A phenylalanine just past the N terminus of the target, a beta-hydroxyacyl-ACP dehydratase from Planctomycetota, marked this binding site. It sat in a loop, on a surface that mixed hydrophobic patches with charged side chains. The binder was a helical minibinder of 85 residues. All structures and binding outcomes described here were computed, and none was measured.

Target sequence: MRFALVDAVLERSADRIVTIKQVSLAEEYLQDHFPTFPVLPGVFMLEAMVQAARELTRTPEHPRPVLGQVRALKYGHFVKPGDVLRVEIELVARPGEGEADCKARALVLTPERLASGASGAGPASPPPVAASGRFLLRPPRPLHD

Starting binder: SLVRGFYFAYYLMRDAMEEFRNLLGEDWKEVLNEFRDWFLIYFEEEEDKRRVSELFERLYKGEVSEDEFFRELRRLFEESIRRRQ

Backbone model:
């Protein structure tokens, strides 16, 4: 079964994509049975960023680039059930065959922010950053097919 | 529930392996450590936590296949749940 962590694409250009992921599945493990896990795990956010970067960077010759390197990965603001992740990816370079060097941020859109002026109306304060990083996508290893 | 939380993490990791198996060295180890810490939440007994941690180390070292890893991880969890009944 494949987890889809891109619920919608809000913006797309040759070198930038903005996606969202609603954090609704996290409710199950934040029920009273799991009080020690109040926040969205970092690897969930990393995978959401990689899936958004794949949408931006795939080509006919390399339709499924995969994560090959991570650097400067930082986690910031906690993400809770009911939040939406806004994922912003910037293609910085294509250093080699099938490769894509990307900058990424995941921003937190709380229910309160969504209710009061959702749809990007709000200029006020920027949403908090849940995660940011730089990573390289590359072709998958061929011997595993 | 505990079972639902485990299988959410389990299937997320299984689907994400397409991404992460191409990481090398320290990047790979760091991602595996994050998944390990997540899965340890679902085990109460220290012996089970040790077995889970050893299983992640074997995956890192290439001593088990991905299929063997996921089969054993599920087996450890289901056995731990049976003992708690």
């Amino acid at each position: 079964m494949r987890f889809a962590l891109v619920d919608a694409v809000l913006e797309r250009s040759a070198d930038r994509i903005v996606t969202i992921k609603q954090v609704s599945l996290a409710e199950e493990y934040l029920q009273d049975h799991f009080p020690t896990f109040p926040v969205l795990p970092g690897v969930f956010m990393l995978e959401a960023m990689v899936q958004a970067a794949r949408e931006l960077t795939r080509t006919p010759e390399h339709p499924r680039p995969v994560l090959g390197q991570v650097r400067a990965l930082k986690y910031g603001h906690f993400v809770k059930p009911g939040d939406v992740l806004r994922v912003e990816i910037e293609l910085v370079a294509r250093p080699g065959e099938g490769e894509a060097d990307c900058k990424a941020r995941a921003l937190v859109l709380t229910p309160e922010r969504l209710a009061s002026g959702a749809s990007g109306a709000g200029p006020a304060s920027p949403p908090p950053v849940a995660a940011s990083g730089r990573f390289l996508l590359r072709p998958p290893r061929p011997l595993h097919d | 529930s505990l079972v639902r939380g485990f299988y959410f993490a389990y299937y997320l990791m299984r689907d994400a392996m397409e991404e992460f198996r191409n990481l090398l060295g320290e990047d790979w180890k760091e991602v595996l450590n994050e998944f390990r810490d997540w899965f340890l939440i679902y085990f109460e007994e220290e012996e089970d936590k040790r077995r889970v941690s050893e299983l992640f180390e074997r995956l890192y070292k290439g001593e088990v296949s991905e299929d063997e890893f996921f089969r054993e991880l599920r087996r450890l969890f289901e056995e731990s749940i049976r003992r708690r009944q």

The binder's first helix lay against target F3 and F44 and continued past target E47, R54 and R64. The following loop met a target strand running from V66 to V70, and the second helix covered target V43. Each mutant was compared with the parent sequence, meaning the best design up to that point.

## Mutant 1: D15N and F35H

Binder D15, in the first helix, rested against target R2 and hydrogen-bonded to the backbone of target F3. Binder F35, in the second helix, touched target V43. With D15N and F35H together, predicted binding was much weaker. The mutant could not be placed reliably on the target. Losing a charge or making a hydrophobic contact more polar could each have mattered, and this pair did not separate the two.

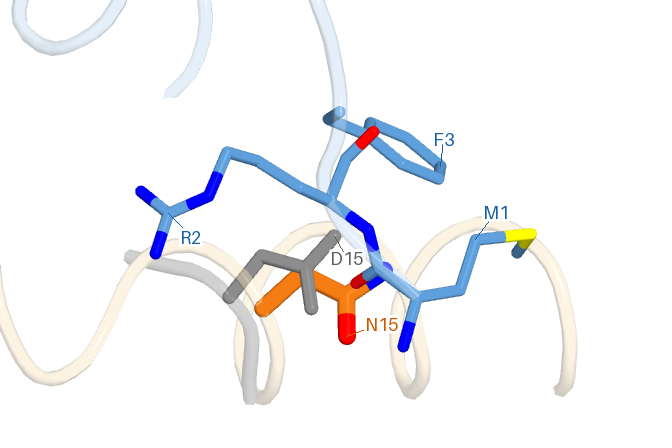
Binder D15N near target M1, R2 and F3, with the mutant overlaid on the parent's pose, the old side chain in gray, the new one in orange and target residues in blue. Each close-up shows one of several predicted models, with close polar atoms joined by dashes; some don't hold up in repeat predictions, and the text doesn't count them.

## Mutant 2: L24E and E30M

Binder L24, in the loop, only grazed target G68, and binder E30, in the second helix, had no consistent partner. Combining L24E with E30M improved predicted binding, and both were carried forward. E24 formed a salt bridge with target R141, while M30 lay against target L73. Elsewhere, binder E34 gained a hydrogen bond to target Y75, and binder Y42 met target H33. Both new side chains plausibly suited their neighbors, although neither was tested alone.

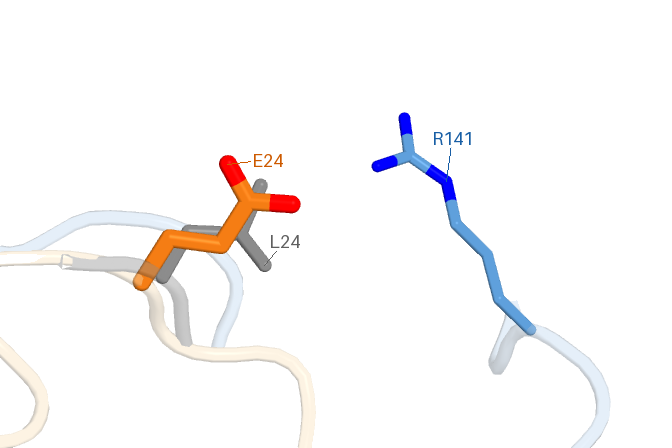
Binder L24E with target R141.

## Mutant 3: V31W

V31W enlarged a residue of the binder's second helix that had brushed target V43 and L46. Predicted affinity was far lower, and no dependable bound arrangement emerged. Light contact need not mean spare room, and the bulky indole probably could not fit here.

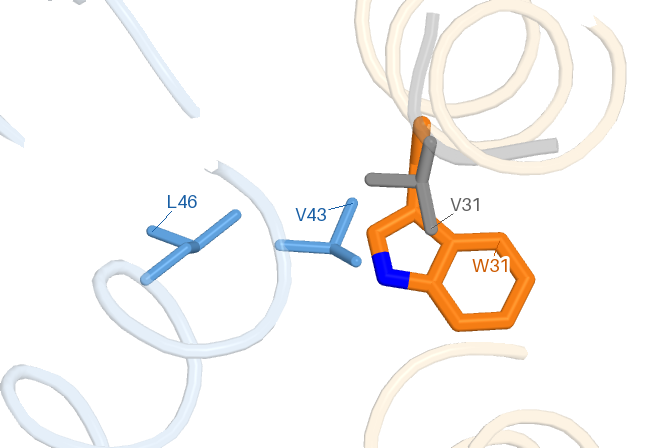
Binder V31W with target V43 and L46.

## Mutant 4: D15N

On its own, D15N neutralized the binder aspartate that touched target R2 and F3 and bonded to the F3 backbone. The substitution was predicted to be harmful. N15 still touched F3 but lost the hydrogen bond and the R2 contact. A carboxylate is likely the better partner for a backbone NH next to an arginine. The larger loss in mutant 1 suggested that F35H had added harm, though the parent sequences differed.

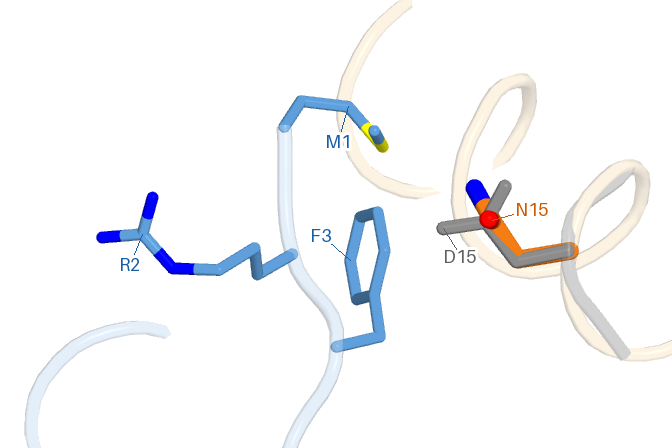
Binder D15N with target M1, R2 and F3.

## Mutant 5: E66D

E66D shortened an acidic side chain in the binder's fourth helix that had no regular contact with the target. Predicted binding was essentially unchanged, and the parent sequence was kept. D66 also lacked a partner, which probably explained the indifference.

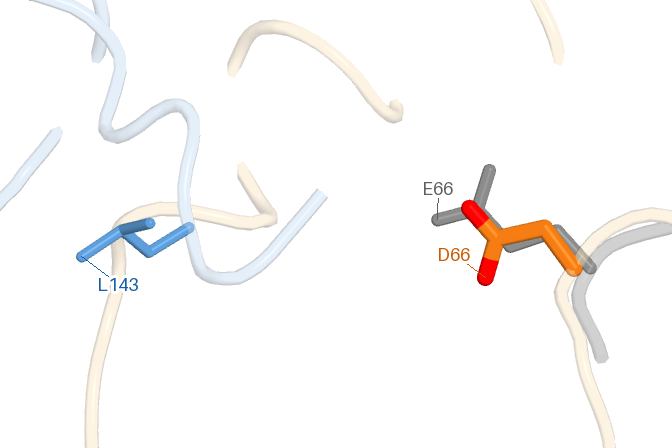
Binder E66D with target L143.

## Mutant 6: V31E and Y42Q

Binder V31 lightly touched target V43 and L46, and binder Y42 leaned on target H33. Together, V31E and Y42Q were predicted to diminish binding sharply. The modelled complex was too uncertain to yield contacts. A charge beside hydrophobic residues was a plausible cause, and a need for a small nonpolar residue at position 31 would also fit mutant 3, but Y42Q could have contributed.

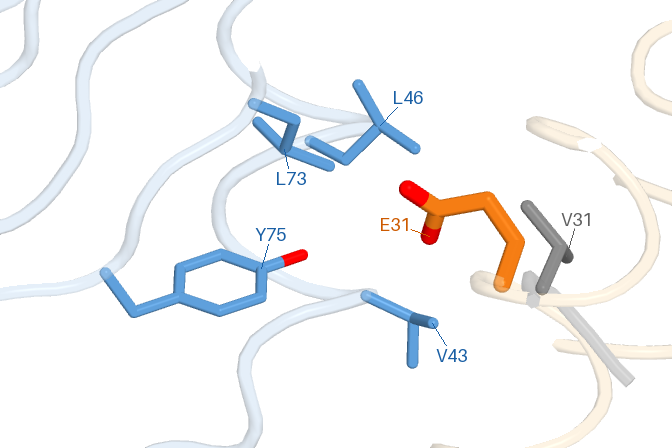
Binder V31E, overlaid on the parent's pose, with target V43, L46, L73 and Y75.

## Mutant 7: Y11R

Y11R replaced a ring in the binder's first helix that lay against target F3. It was predicted to be harmless but brought no clear gain, so Y11 stayed. R11 touched F3 as well, perhaps because the long aliphatic stem of arginine can stand in for a ring.

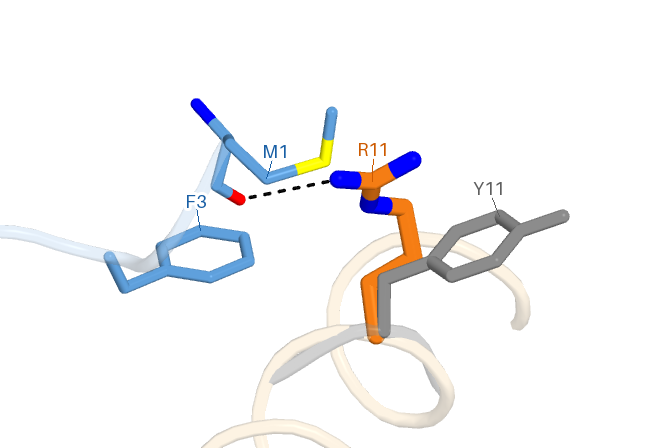
Binder Y11R with target M1 and F3.

## Mutant 8: D15M

D15M put a hydrophobic side chain where the binder's aspartate had touched target R2 and F3 and bonded to the F3 backbone. Predicted binding was reduced. M15 reached target R2, F3 and E47 but made no hydrogen bond. As with asparagine, the missing backbone bond was the likely cost, and wider contact did not repay it.

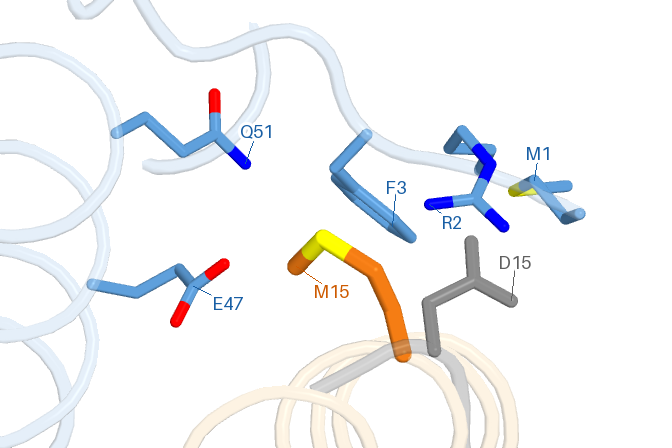
Binder D15M with target M1, R2, F3, E47 and Q51.

## Mutant 9: N22Y

In the binder's loop, N22 touched target V66 and hydrogen-bonded to the backbone of target R141. N22Y was predicted to boost binding and entered the parent sequence. Y22 gave up that bond but spread across target V66, P140, R141 and L143, and the backbone of binder E18 gained a hydrogen bond to target R64. Covering this largely nonpolar patch with a broad ring was apparently worth more than the lost bond.

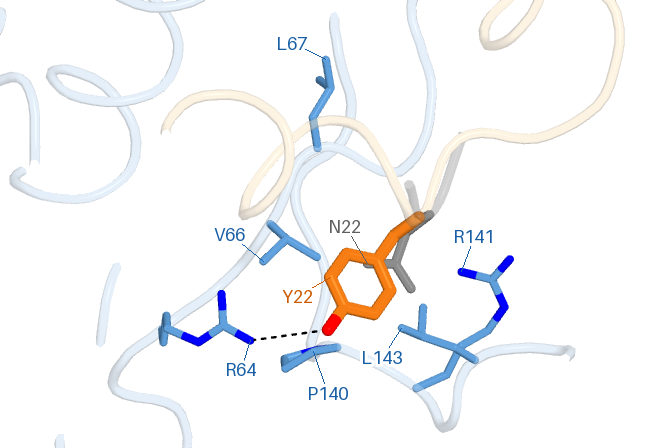
Binder N22Y with target residues including V66, P140, R141 and L143.

## Mutant 10: D15A and Y22E

Binder D15 now bonded to the backbones of target R2 and F3, and binder Y22 covered target V66, P140, R141 and L143. With D15A and Y22E, predicted affinity was much lower. A15 scarcely reached target M1 and F3. E22 retained V66 and P140 and made hydrogen bonds with target R138 and R141, but left L143. Binder E18 lost its bond to target R64, and binder E19 traded contact with target V50 for a backbone bond with target L67. The lost aspartate bonds and the lost ring may both have contributed.

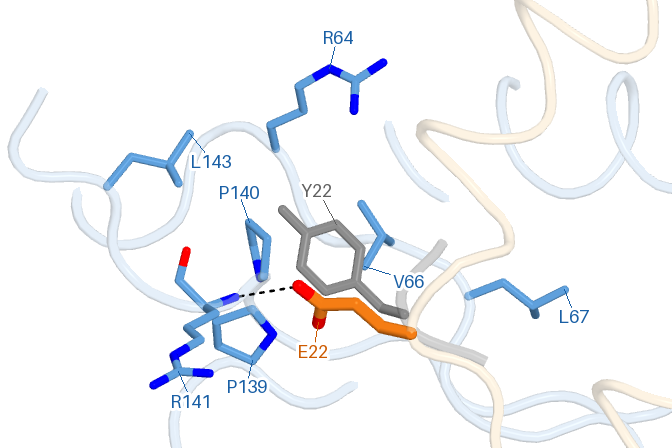
Binder Y22E with target residues including V66, P140, R141 and L143.

## Mutant 11: L12V

L12V shortened a residue of the binder's first helix that sat against target F3 and F44. Predicted binding was weaker. V12 still touched both rings, but binder D15 lost its bond to the target R2 backbone. Valine, being smaller and less suited to helices, may have filled the space poorly and unsettled the nearby aspartate.

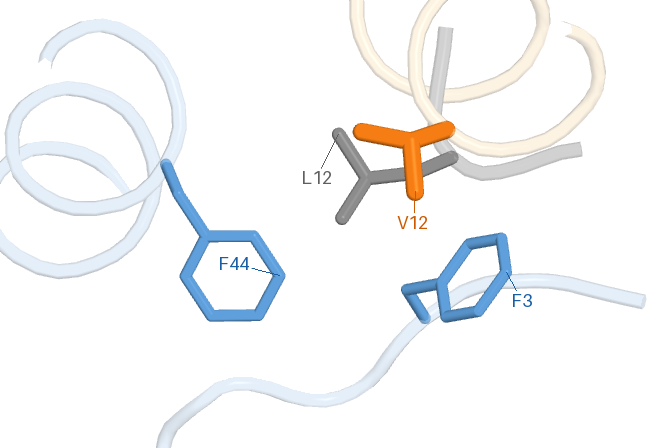
Binder L12V with target F3 and F44.

## Mutant 12: I41G and Y42F

Late in the second helix, binder I41 touched target F34, while binder Y42 had no persistent contact in this parent sequence. I41G with Y42F left predicted binding about the same, and neither was retained. G41 skimmed target H33, and F42 skimmed target Y29 and H33. Since a whole side chain could go at little cost, this end of the helix probably contributed little.

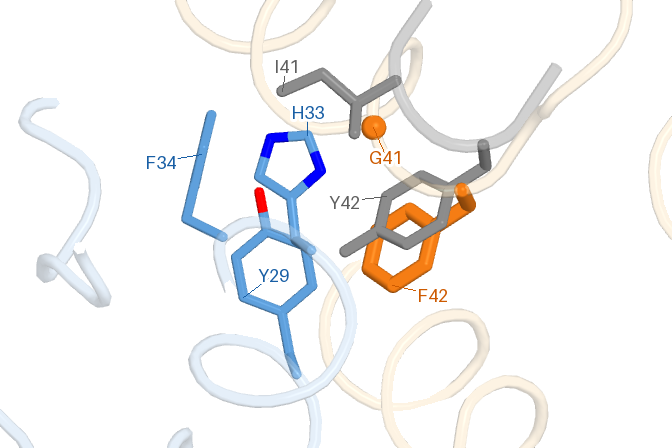
Binder I41G and Y42F with target Y29, H33 and F34.

## Mutant 13: K29R

K29R exchanged basic residues at a position in the binder's second helix that did not regularly meet the target. Predicted affinity hardly moved, and K29 remained. R29 found no partner either, as might be expected of so conservative a swap. Binder E19 lost its packing against target E47 without evident cost.

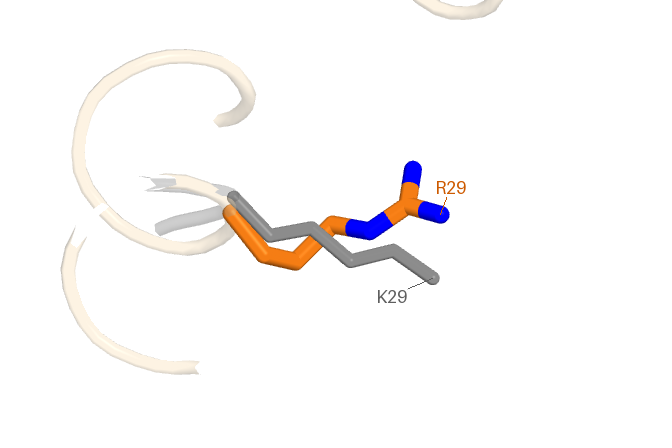
Binder K29R, with no target residue near enough to be drawn.

## Mutant 14: E34M and Y42F

Binder E34 touched target V43 and Y75, hydrogen-bonding to the V43 backbone and to Y75, whereas binder Y42 lacked a stable partner. The combination of E34M and Y42F was predicted to be harmless and was not carried forward. M34 kept both neighbors without the bonds, and F42 met target Y29. Binder E19 gained a backbone bond with target L67, and binder F20 reached target V43. Either the E34 bonds mattered little or the new contacts offset their loss.

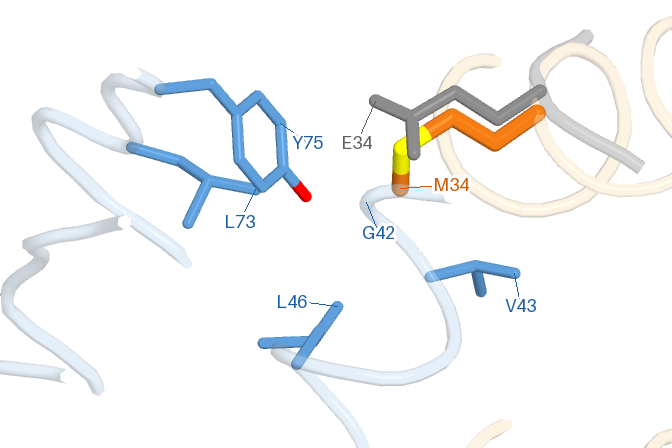
Binder E34M with target G42, V43, L46, L73 and Y75.

## Mutant 15: R4N

R4N removed a charge near the start of the binder's first helix, where arginine had just reached target D32. Predicted binding was roughly unchanged, so R4 was kept. N4 made only glancing contact with target E28 and Y29, consistent with a peripheral position. Binder E19 again lost its packing against target E47.

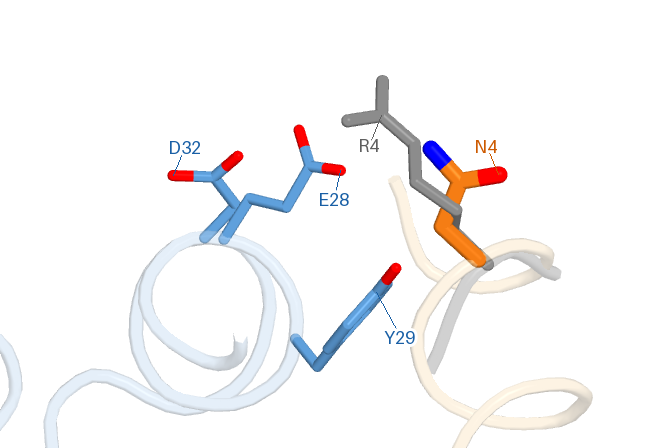
Binder R4N with target E28, Y29 and D32.

## Mutant 16: E19D

Binder E19, in the first helix, formed salt bridges with target R2 and R54 and lay against target V50 and the like-charged E47. With E19D, predicted binding was much stronger, and the substitution was kept. D19 bridged to target R54 and R64, still touched E47 and V50, and made a backbone-to-backbone hydrogen bond with target L67.

The shorter acid may have seated the helix better against the target strand. The contacts did not fully explain the size of the gain, however: E47 remained close, and the L67 bond had also appeared in mutants 10 and 14.

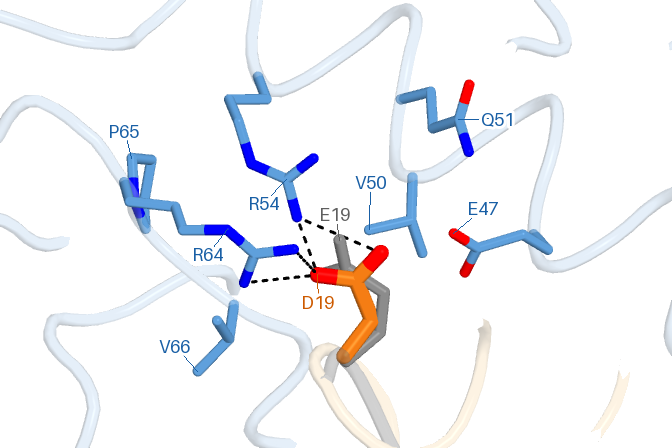
Binder E19D with target residues including E47, V50, R54 and R64.

## What the predictions favored

Mutant 16 was the best design overall, carrying E19D, N22Y, L24E and E30M. Its predicted binding was far stronger than that of the starting binder, and its interface was modelled with confidence.

Final binder: SLVRGFYFAYYLMRDAMEDFRYLEGEDWKMVLNEFRDWFLIYFEEEEDKRRVSELFERLYKGEVSEDEFFRELRRLFEESIRRRQ

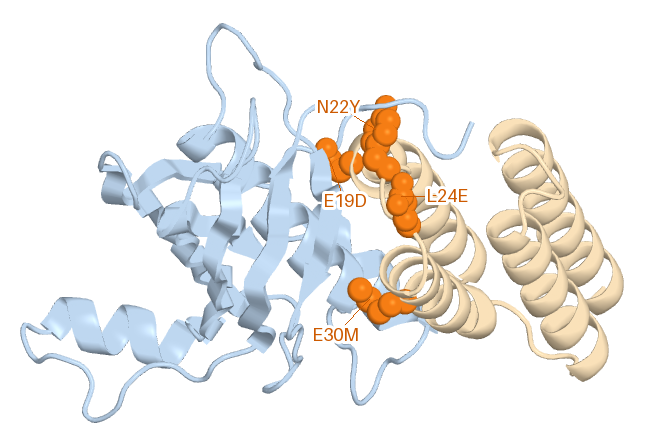
The whole final complex, with the target in pale blue, the binder in pale orange and the side chains that differ from the start as orange spheres.

Along the binder's first helix, the predictions favored leucine at position 12 against target F3 and F44, aspartate at 15 to bond to the backbone of target R2 and F3, and aspartate at 19 to pair with target R54 and R64. In the loop they favored tyrosine at 22 over target V66 and P140. Glutamate at 24, facing target R141, and methionine at 30, facing target L73, were supported only as a pair. Binder F8, F20, L23 and W38 supplied further hydrophobic contact but were never varied.

Binder positions 4, 11, 29 and 66 tolerated the single substitutions tried, and I41G and E34M were each tolerated alongside Y42F. The predictions disfavored asparagine or methionine at 15, valine at 12 and tryptophan at 31. Alanine at 15, glutamate at 22 or 31, histidine at 35 and glutamine at 42 were suspect only from paired substitutions. Overall, the modelled target preferred short acids at its N-terminal backbone and at R54 and R64, a ring across V66 and P140, and a small nonpolar side chain beside V43 and L46.